The target is a DUF4142 domain-containing protein from Mucilaginibacter, possibly just one domain of it: MKKVIYFLSGVALFGFASCMNNKPAKNYNQLVDEATSSFIKQGLEAGQTEIKASKIAETNSKNPRVISFAKMMIADHSQAGDELEKIAINNRVRGEDSISTVHQQNISDLTNLSGNKFDKAYMQMMVADHRDAVKLFTEATKNQNEDILKFAKKTLPVLQTHLDSANAVSASLK

The starting design is a 78-residue minibinder: MPEKEIIEEIAKNVRFRIDLGMDDKIFKRHVKFLLDLGGVPEDKYDEIIERLMALPPKDYSDEELMEKVEEIIGEVLQ

Co-folded model of the target and the binder:
Amino acid sequence: MKKVIYFLSGVALFGFASCMNNKPAKNYNQLVDEATSSFIKQGLEAGQTEIKASKIAETNSKNPRVISFAKMMIADHSQAGDELEKIAINNRVRGEDSISTVHQQNISDLTNLSGNKFDKAYMQMMVADHRDAVKLFTEATKNQNEDILKFAKKTLPVLQTHLDSANAVSASLK
Amino acid sequence: MPEKEIIEEIAKNVRFRIDLGMDDKIFKRHVKFLLDLGGVPEDKYDEIIERLMALPPKDYSDEELMEKVEEIIGEVLQ
């Protein structure tokens, strides 16, 4: 089967060549686009969870180290969230309007605690969530979408530092 | 002088900025947080951060970065 022979008419000639040439990475990008969409939605939802939980910690904690950590969470996840929202727009992905049922339950459980029990539960949530985030972003560094790859590589060190700091503050609690 | 563990975390953030392109605003927030945990007076933060950010980009070993972080903090605290 020769492409030159198929060029007996405008469509058939380069129609088949177009089919052969039009099997570019874009058709496989449908499958990559789902991985891209899933990462963006999970990342936006996780960041909103951290901000919401940390705003509660600013009002409910009296421990200066916990409050200082919470302020860092709000600032860093707001900045990363703004960048990821631009990536979402560029990739035509609509973010979620609300956090997940699991994360909403975690936040609800926090509000039922006070004093040192609140501080311990909040810092344990921050440790667990950032372990999950490090795993999510580590996988995202393998994503074929350049927006996702670059964002994940830049953000993963930040999440690792958050995890280390969360462990340090958690260890300082009695 | 902050504990060794705090110096190590600051050095990691310096490496993340130099080698992995950590955003300057994020870097400053992280270092301020770590200096506070390390008991450094707040009026010293900006000078320490400026000197950390002035380190030339090159292939530092982990030990070299820790030594430079410790040196900078020690000189500012004098």

The site is a helical surface involving target residues from R65 to Q79 and from K153 to V169. The binder meets it with its first two helices and the loop between them. Every structure and binding effect here is a computational prediction, not a measurement.

Each candidate makes its swaps in the working design, the best binder so far, and is judged against it.

## Candidate 1

Binder L20, in helix 1, rests on target P157. R29, in helix 2, touches target A75, forms a salt bridge with D76 and hydrogen-bonds to Q79. What is the predicted outcome of L to M at position 20 with R to E at position 29?

Prediction: A large reduction in binding. No reliable complex emerges. Putting an acid beside target D76 probably turns attraction into repulsion, though either swap could contribute.

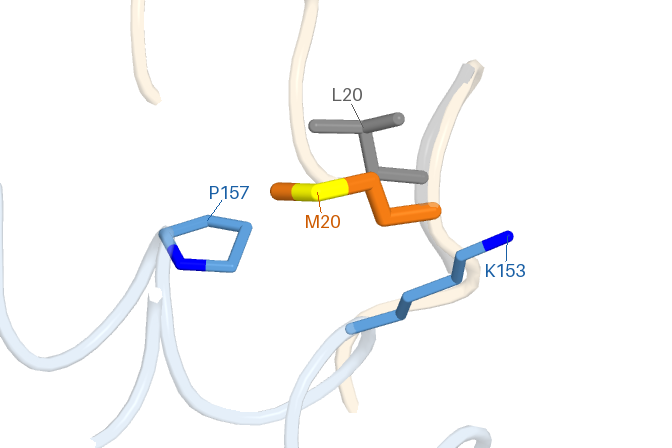
L to M at position 20, overlaid on the earlier pose near target K153 and P157, with the old side chain gray, the new one orange and target residues blue. The close-ups each come from a single predicted structure, whose polar contacts are dashed; a bond that most other predictions lack is treated as absent in the text.

## Candidate 2

Do L to F at position 20 and R to M at position 29, which replace the same contacts, weaken the predicted hold?

Prediction: Yes, greatly. Binder F20 lies against target K154, and M29 against M72 and A75, without arginine's polar bonds. Binder F16 shifts from target P157 to K154 and V158, while M22 leaves P157 and V158. Both the missing salt bridge and this rearrangement may be costly.

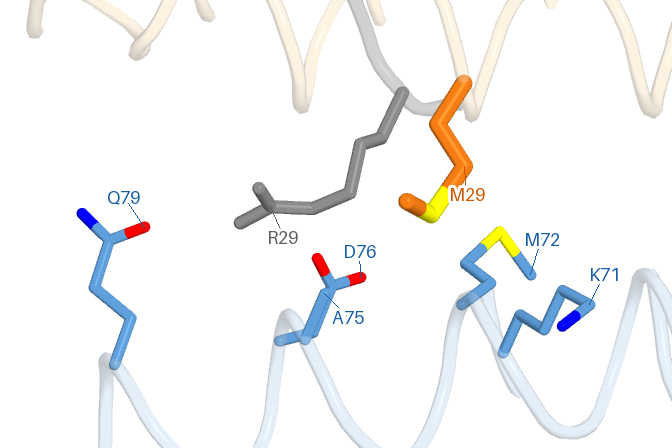
R to M at position 29, with target M72, A75, D76 and Q79.

## Candidate 3

Binder E9, in helix 1, touches the like-charged target D164. F33, in helix 2, nestles among target S68, F69, M72, S165 and V169. Is predicted binding gained or reduced with E to R at position 9 and F to M at position 33?

Prediction: Sharply reduced. The binder has no dependable placement. Arginine should suit an acidic neighbor, so suspicion falls on the lost aromatic ring, but the swaps are not separated.

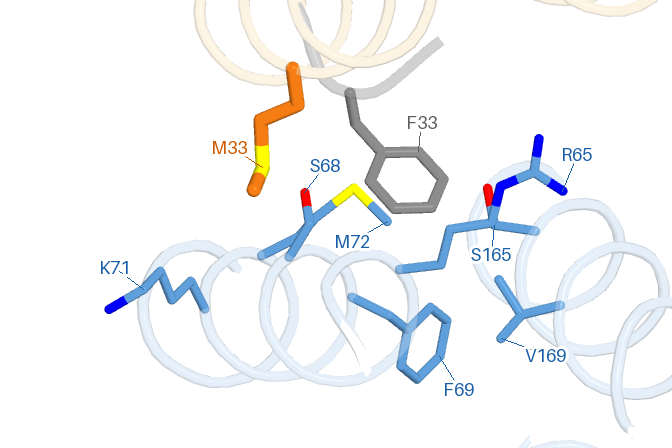
F to M at position 33, with target S68, F69, M72, S165 and V169.

## Candidate 4

Could L to Q at position 20, beside target P157, and R to Y at position 29, the partner of target D76, boost predicted binding?

Prediction: No, binding likely falls steeply. The complex is too uncertain to read. Tyrosine cannot supply a positive charge, and glutamine makes a nonpolar contact polar; either may matter.

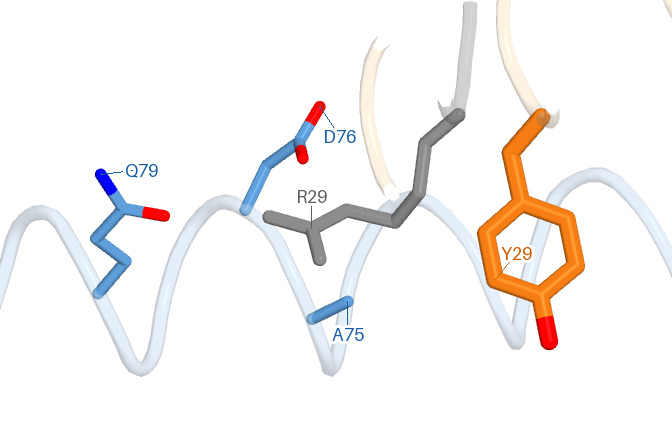
R to Y at position 29, with target A75, D76 and Q79.

## Candidate 5

Binder H30, in helix 2, touches target M72, V158 and T161 and hydrogen-bonds to D76. What is the predicted outcome of H to D at position 30?

Prediction: A large reduction, with no trustworthy pose. This lone swap suggests that histidine's combination of ring packing and hydrogen bonding matters. Aspartate is smaller and brings negative charge toward target D76.

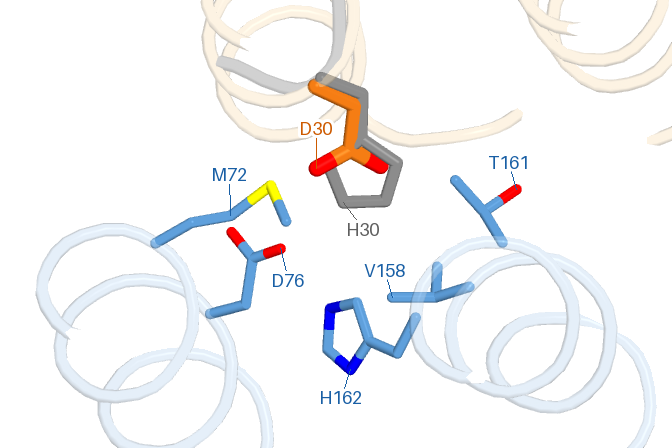
H to D at position 30, overlaid on the earlier pose, with target M72, D76, V158 and T161.

## Candidate 6

In helix 1, binder F16 lies on target P157, while D19 makes no lasting contact. Do F to T at position 16 and D to E at position 19 weaken the predicted hold?

Prediction: No, the hold becomes firmer. Binder T16 still touches target P157 and E19 stays clear of the target, while L20 and M22 lose their packing against it. The contacts do not explain the gain. Both swaps enter the working design.

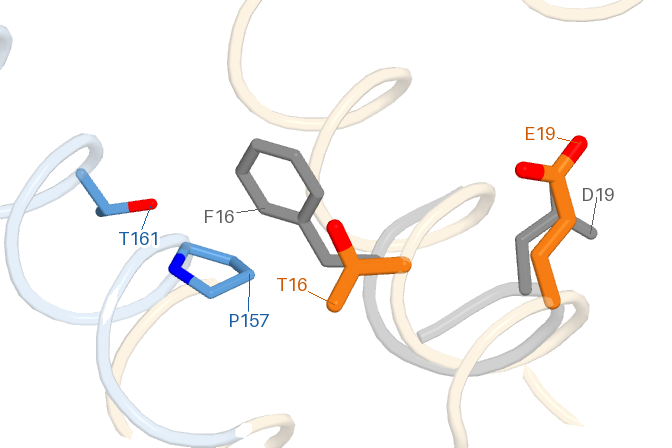
F to T at position 16 and D to E at position 19, with target P157 and T161.

## Candidate 7

Binder H30 bonds to target D76, and F33 now sits among target S68, F69, M72 and S165. Is predicted binding gained or reduced with H to N at position 30 and F to K at position 33?

Prediction: Greatly reduced. No convincing binding position is found. Both rings that touched target M72 are gone, and lysine's charge probably suits this partly nonpolar patch poorly.

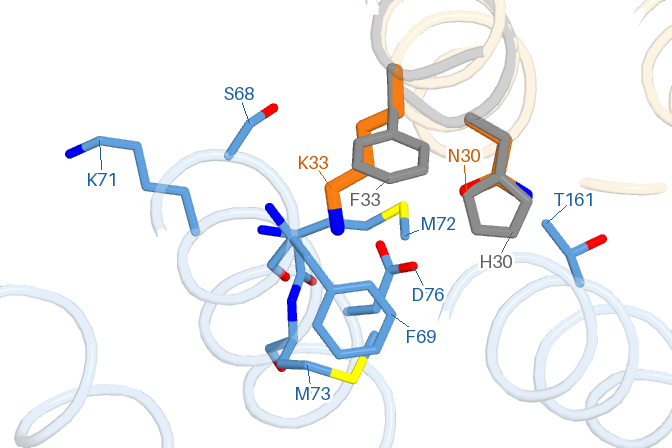
H to N at position 30 and F to K at position 33, overlaid on the earlier pose, with target F69, M72, D76 and T161.

## Candidate 8

Binder R29 now lies along target M72 and A75 and pairs with D76. Could R to T at position 29 boost predicted binding?

Prediction: No, binding likely drops sharply, and the pose becomes unreliable. Here the arginine's removal is tested alone. Its reach and positive charge both seem useful, consistent with the earlier glutamate, methionine and tyrosine results.

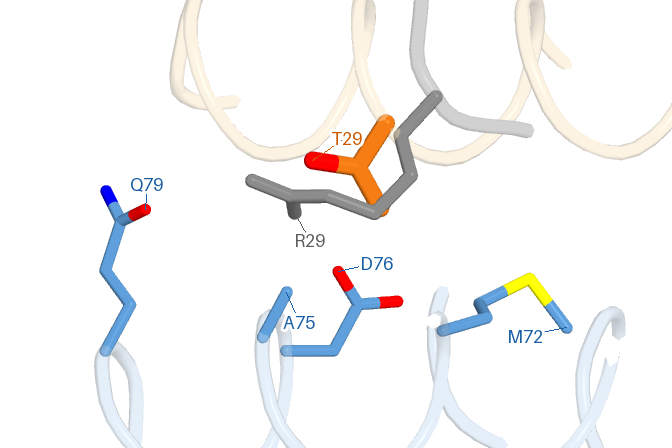
R to T at position 29, with target M72, A75, D76 and Q79.

## Candidate 9

Binder D23, in the loop, hydrogen-bonds to target Q79, and R29 pairs with target D76. What is the predicted outcome of D to E at position 23 with R to Q at position 29?

Prediction: A large reduction, leaving no credible complex. Glutamine can hydrogen-bond but cannot form a salt bridge. That may be explanation enough, so position 23 is hard to judge.

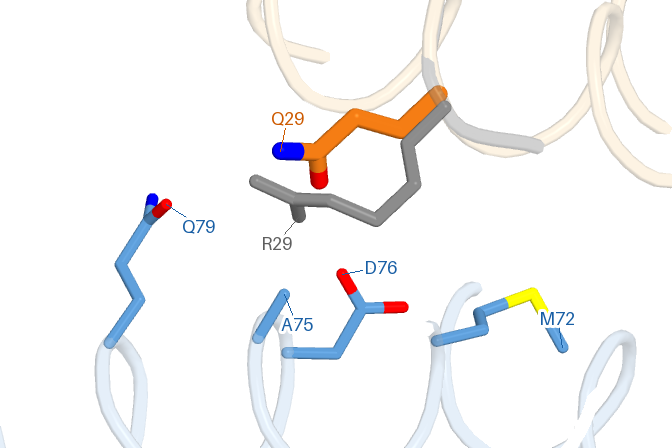
R to Q at position 29, with target M72, A75, D76 and Q79.

## Candidate 10

Binder E9 now hydrogen-bonds to target T161 while still touching the acidic D164. Does E to D at position 9 weaken the predicted hold?

Prediction: Yes, greatly. Binder D9 keeps no consistent contact and N13 loses its hydrogen bond to target T161, although L20 returns to P157. The shorter acid seems to keep an unfavorable charge while giving up the contacts that offset it.

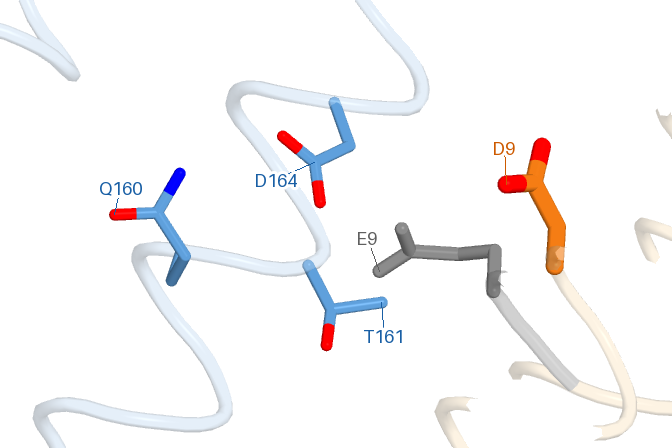
E to D at position 9, with target Q160, T161 and D164.

## Candidate 11

Binder E9 still contacts target T161 and D164. Is predicted binding gained or reduced with E to I at position 9?

Prediction: Gained. Binder I9 leans on target D164, and L37 adds contact with V169. Packing without charge repulsion apparently outweighs the lost hydrogen bond. The working design takes on I9.

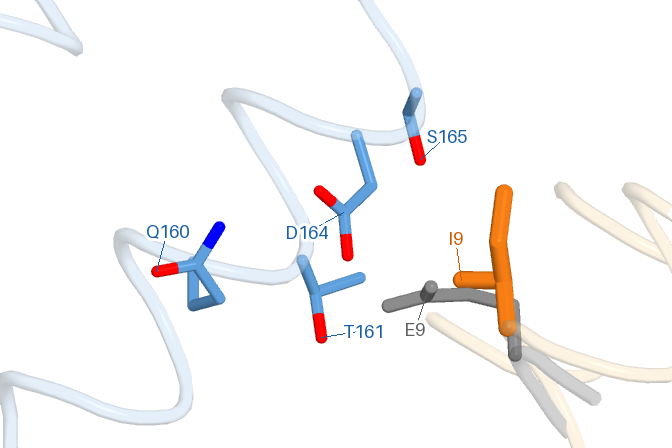
E to I at position 9, with target Q160, T161, D164 and S165.

## Candidate 12

Binder L20 now only grazes target P157, while F33 contacts target S68, F69, M72 and S165. Could L to I at position 20 and F to G at position 33 boost predicted binding?

Prediction: No, a steep loss is expected. Binder I20 has no stable contact and G33 just brushes target M72. New polar contacts, including binder E3 to target R65 and binder D36 to target S68, do not compensate. Glycine probably leaves a gap and loosens helix 2.

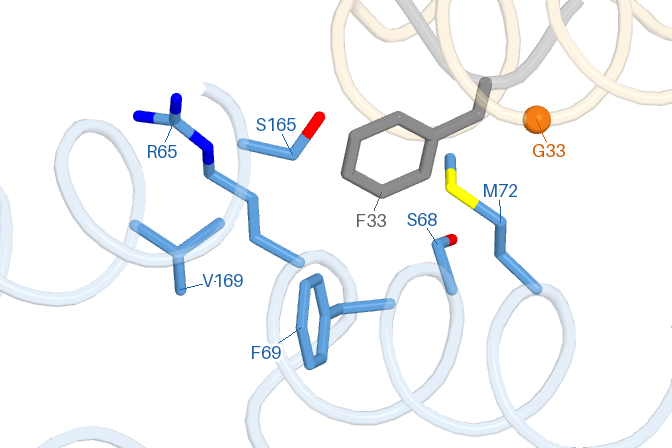
F to G at position 33, with target S68, F69, M72 and S165.

## Candidate 13

Binder F33 occupies the patch around target F69, and D36, also in helix 2, skims target S68. What is the predicted outcome of F to M at position 33 with D to E at position 36?

Prediction: A large reduction. Binder M33 keeps target S68, F69 and M72 but misses S165, while E36 hydrogen-bonds to S68. Flexible methionine may fill the space less well than a flat ring, though the second swap could share the blame.

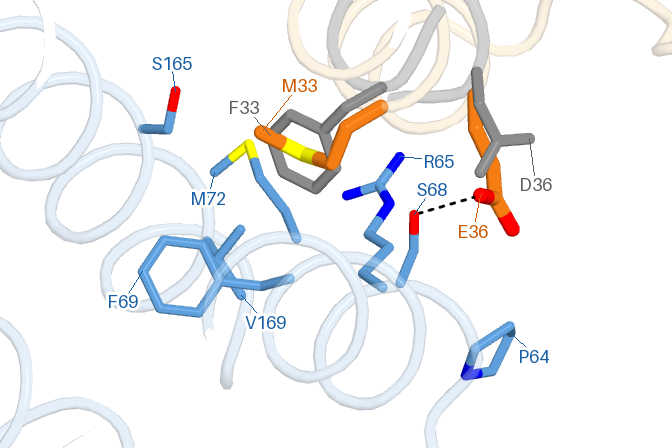
F to M at position 33 and D to E at position 36, with target S68, F69, M72 and S165.

## Candidate 14

Binder N13, in helix 1, hydrogen-bonds to target T161, and L37, in helix 2, touches target R65 and V169. Do N to Y at position 13 and L to V at position 37 weaken the predicted hold?

Prediction: Yes, considerably. Binder Y13 rests on target T161 without the hydrogen bond. V37 touches R65 and gains a backbone hydrogen bond to it, but misses V169. Binder D23 and H30 also lose target Q79 and V158, respectively. The changed side-chain sizes may unsettle the fit.

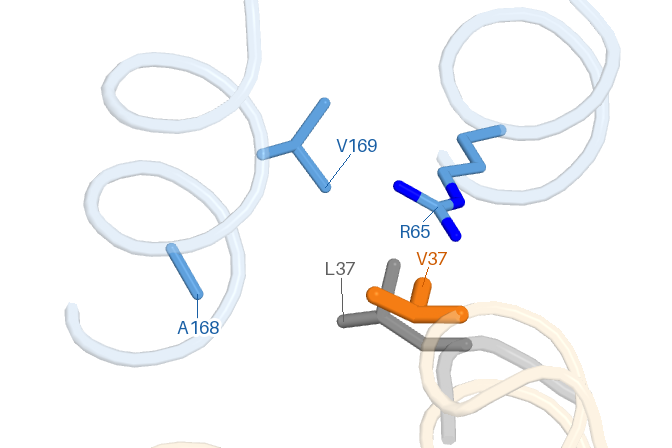
L to V at position 37, with target R65, A168 and V169.

## Candidate 15

In helix 1, binder T16 touches target P157, while I18 has no regular target contact. Is predicted binding gained or reduced with T to F at position 16 and I to V at position 18?

Prediction: Gained. Binder F16, L20 and M22 all meet target P157, N13 adds packing on T161, and V18 stays off the interface. The nonpolar cluster may help, but threonine at 16 also accompanied a gain, so neither swap earns sole credit. Both are kept.

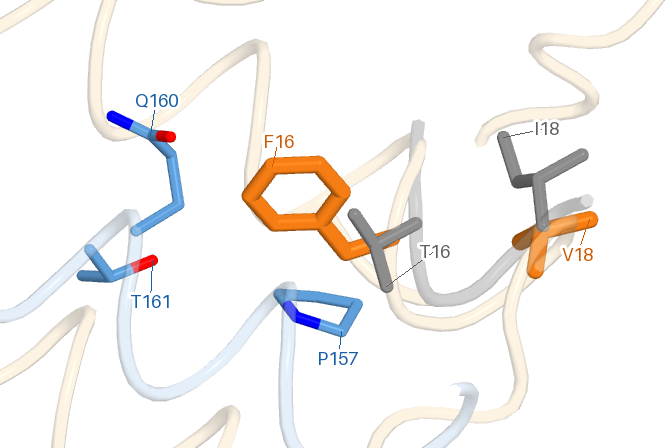
T to F at position 16 and I to V at position 18, with target P157, Q160 and T161.

## What the target wants

Candidate 15 is the best design overall: MPEKEIIEIIAKNVRFRVELGMDDKIFKRHVKFLLDLGGVPEDKYDEIIERLMALPPKDYSDEELMEKVEEIIGEVLQ

It carries E to I at position 9, I to V at position 18 and D to E at position 19. Its predicted binding is far better than the starting design's, with a confidently modelled interface.

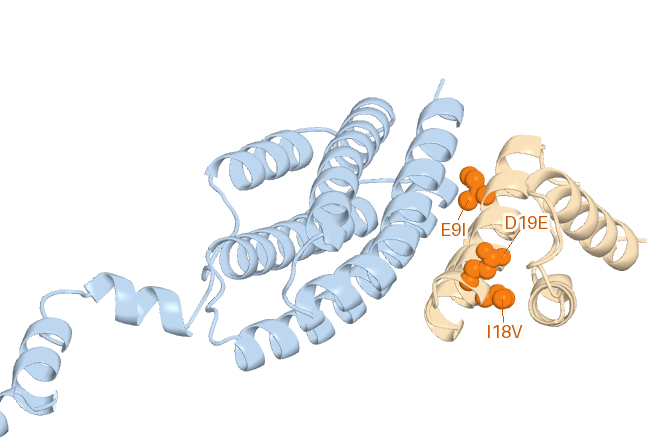
The final complex, with the target pale blue, the binder pale orange and side chains that differ from the start as orange spheres.

On binder helix 2, the predictions favor a long, positive arginine at 29 for target D76, and a histidine at 30 that bonds to D76 while packing against M72, V158 and T161. They also favor phenylalanine at 33 against target F69 and M72, and leucine at 37 reaching R65 and V169, although neither was swapped alone.

On helix 1, they favor uncharged isoleucine at 9 beside target D164, which binder K12 pairs with, and retain asparagine at 13 for T161. Nonpolar binder residues at 16, 20, 22 and 26 cover target P157 and V158, though position 16 also accepts threonine.

The predictions argue against acids facing target D76 or D164, removing the charge at binder position 29, and giving up the rings at 30 and 33, even when new hydrogen bonds appear elsewhere.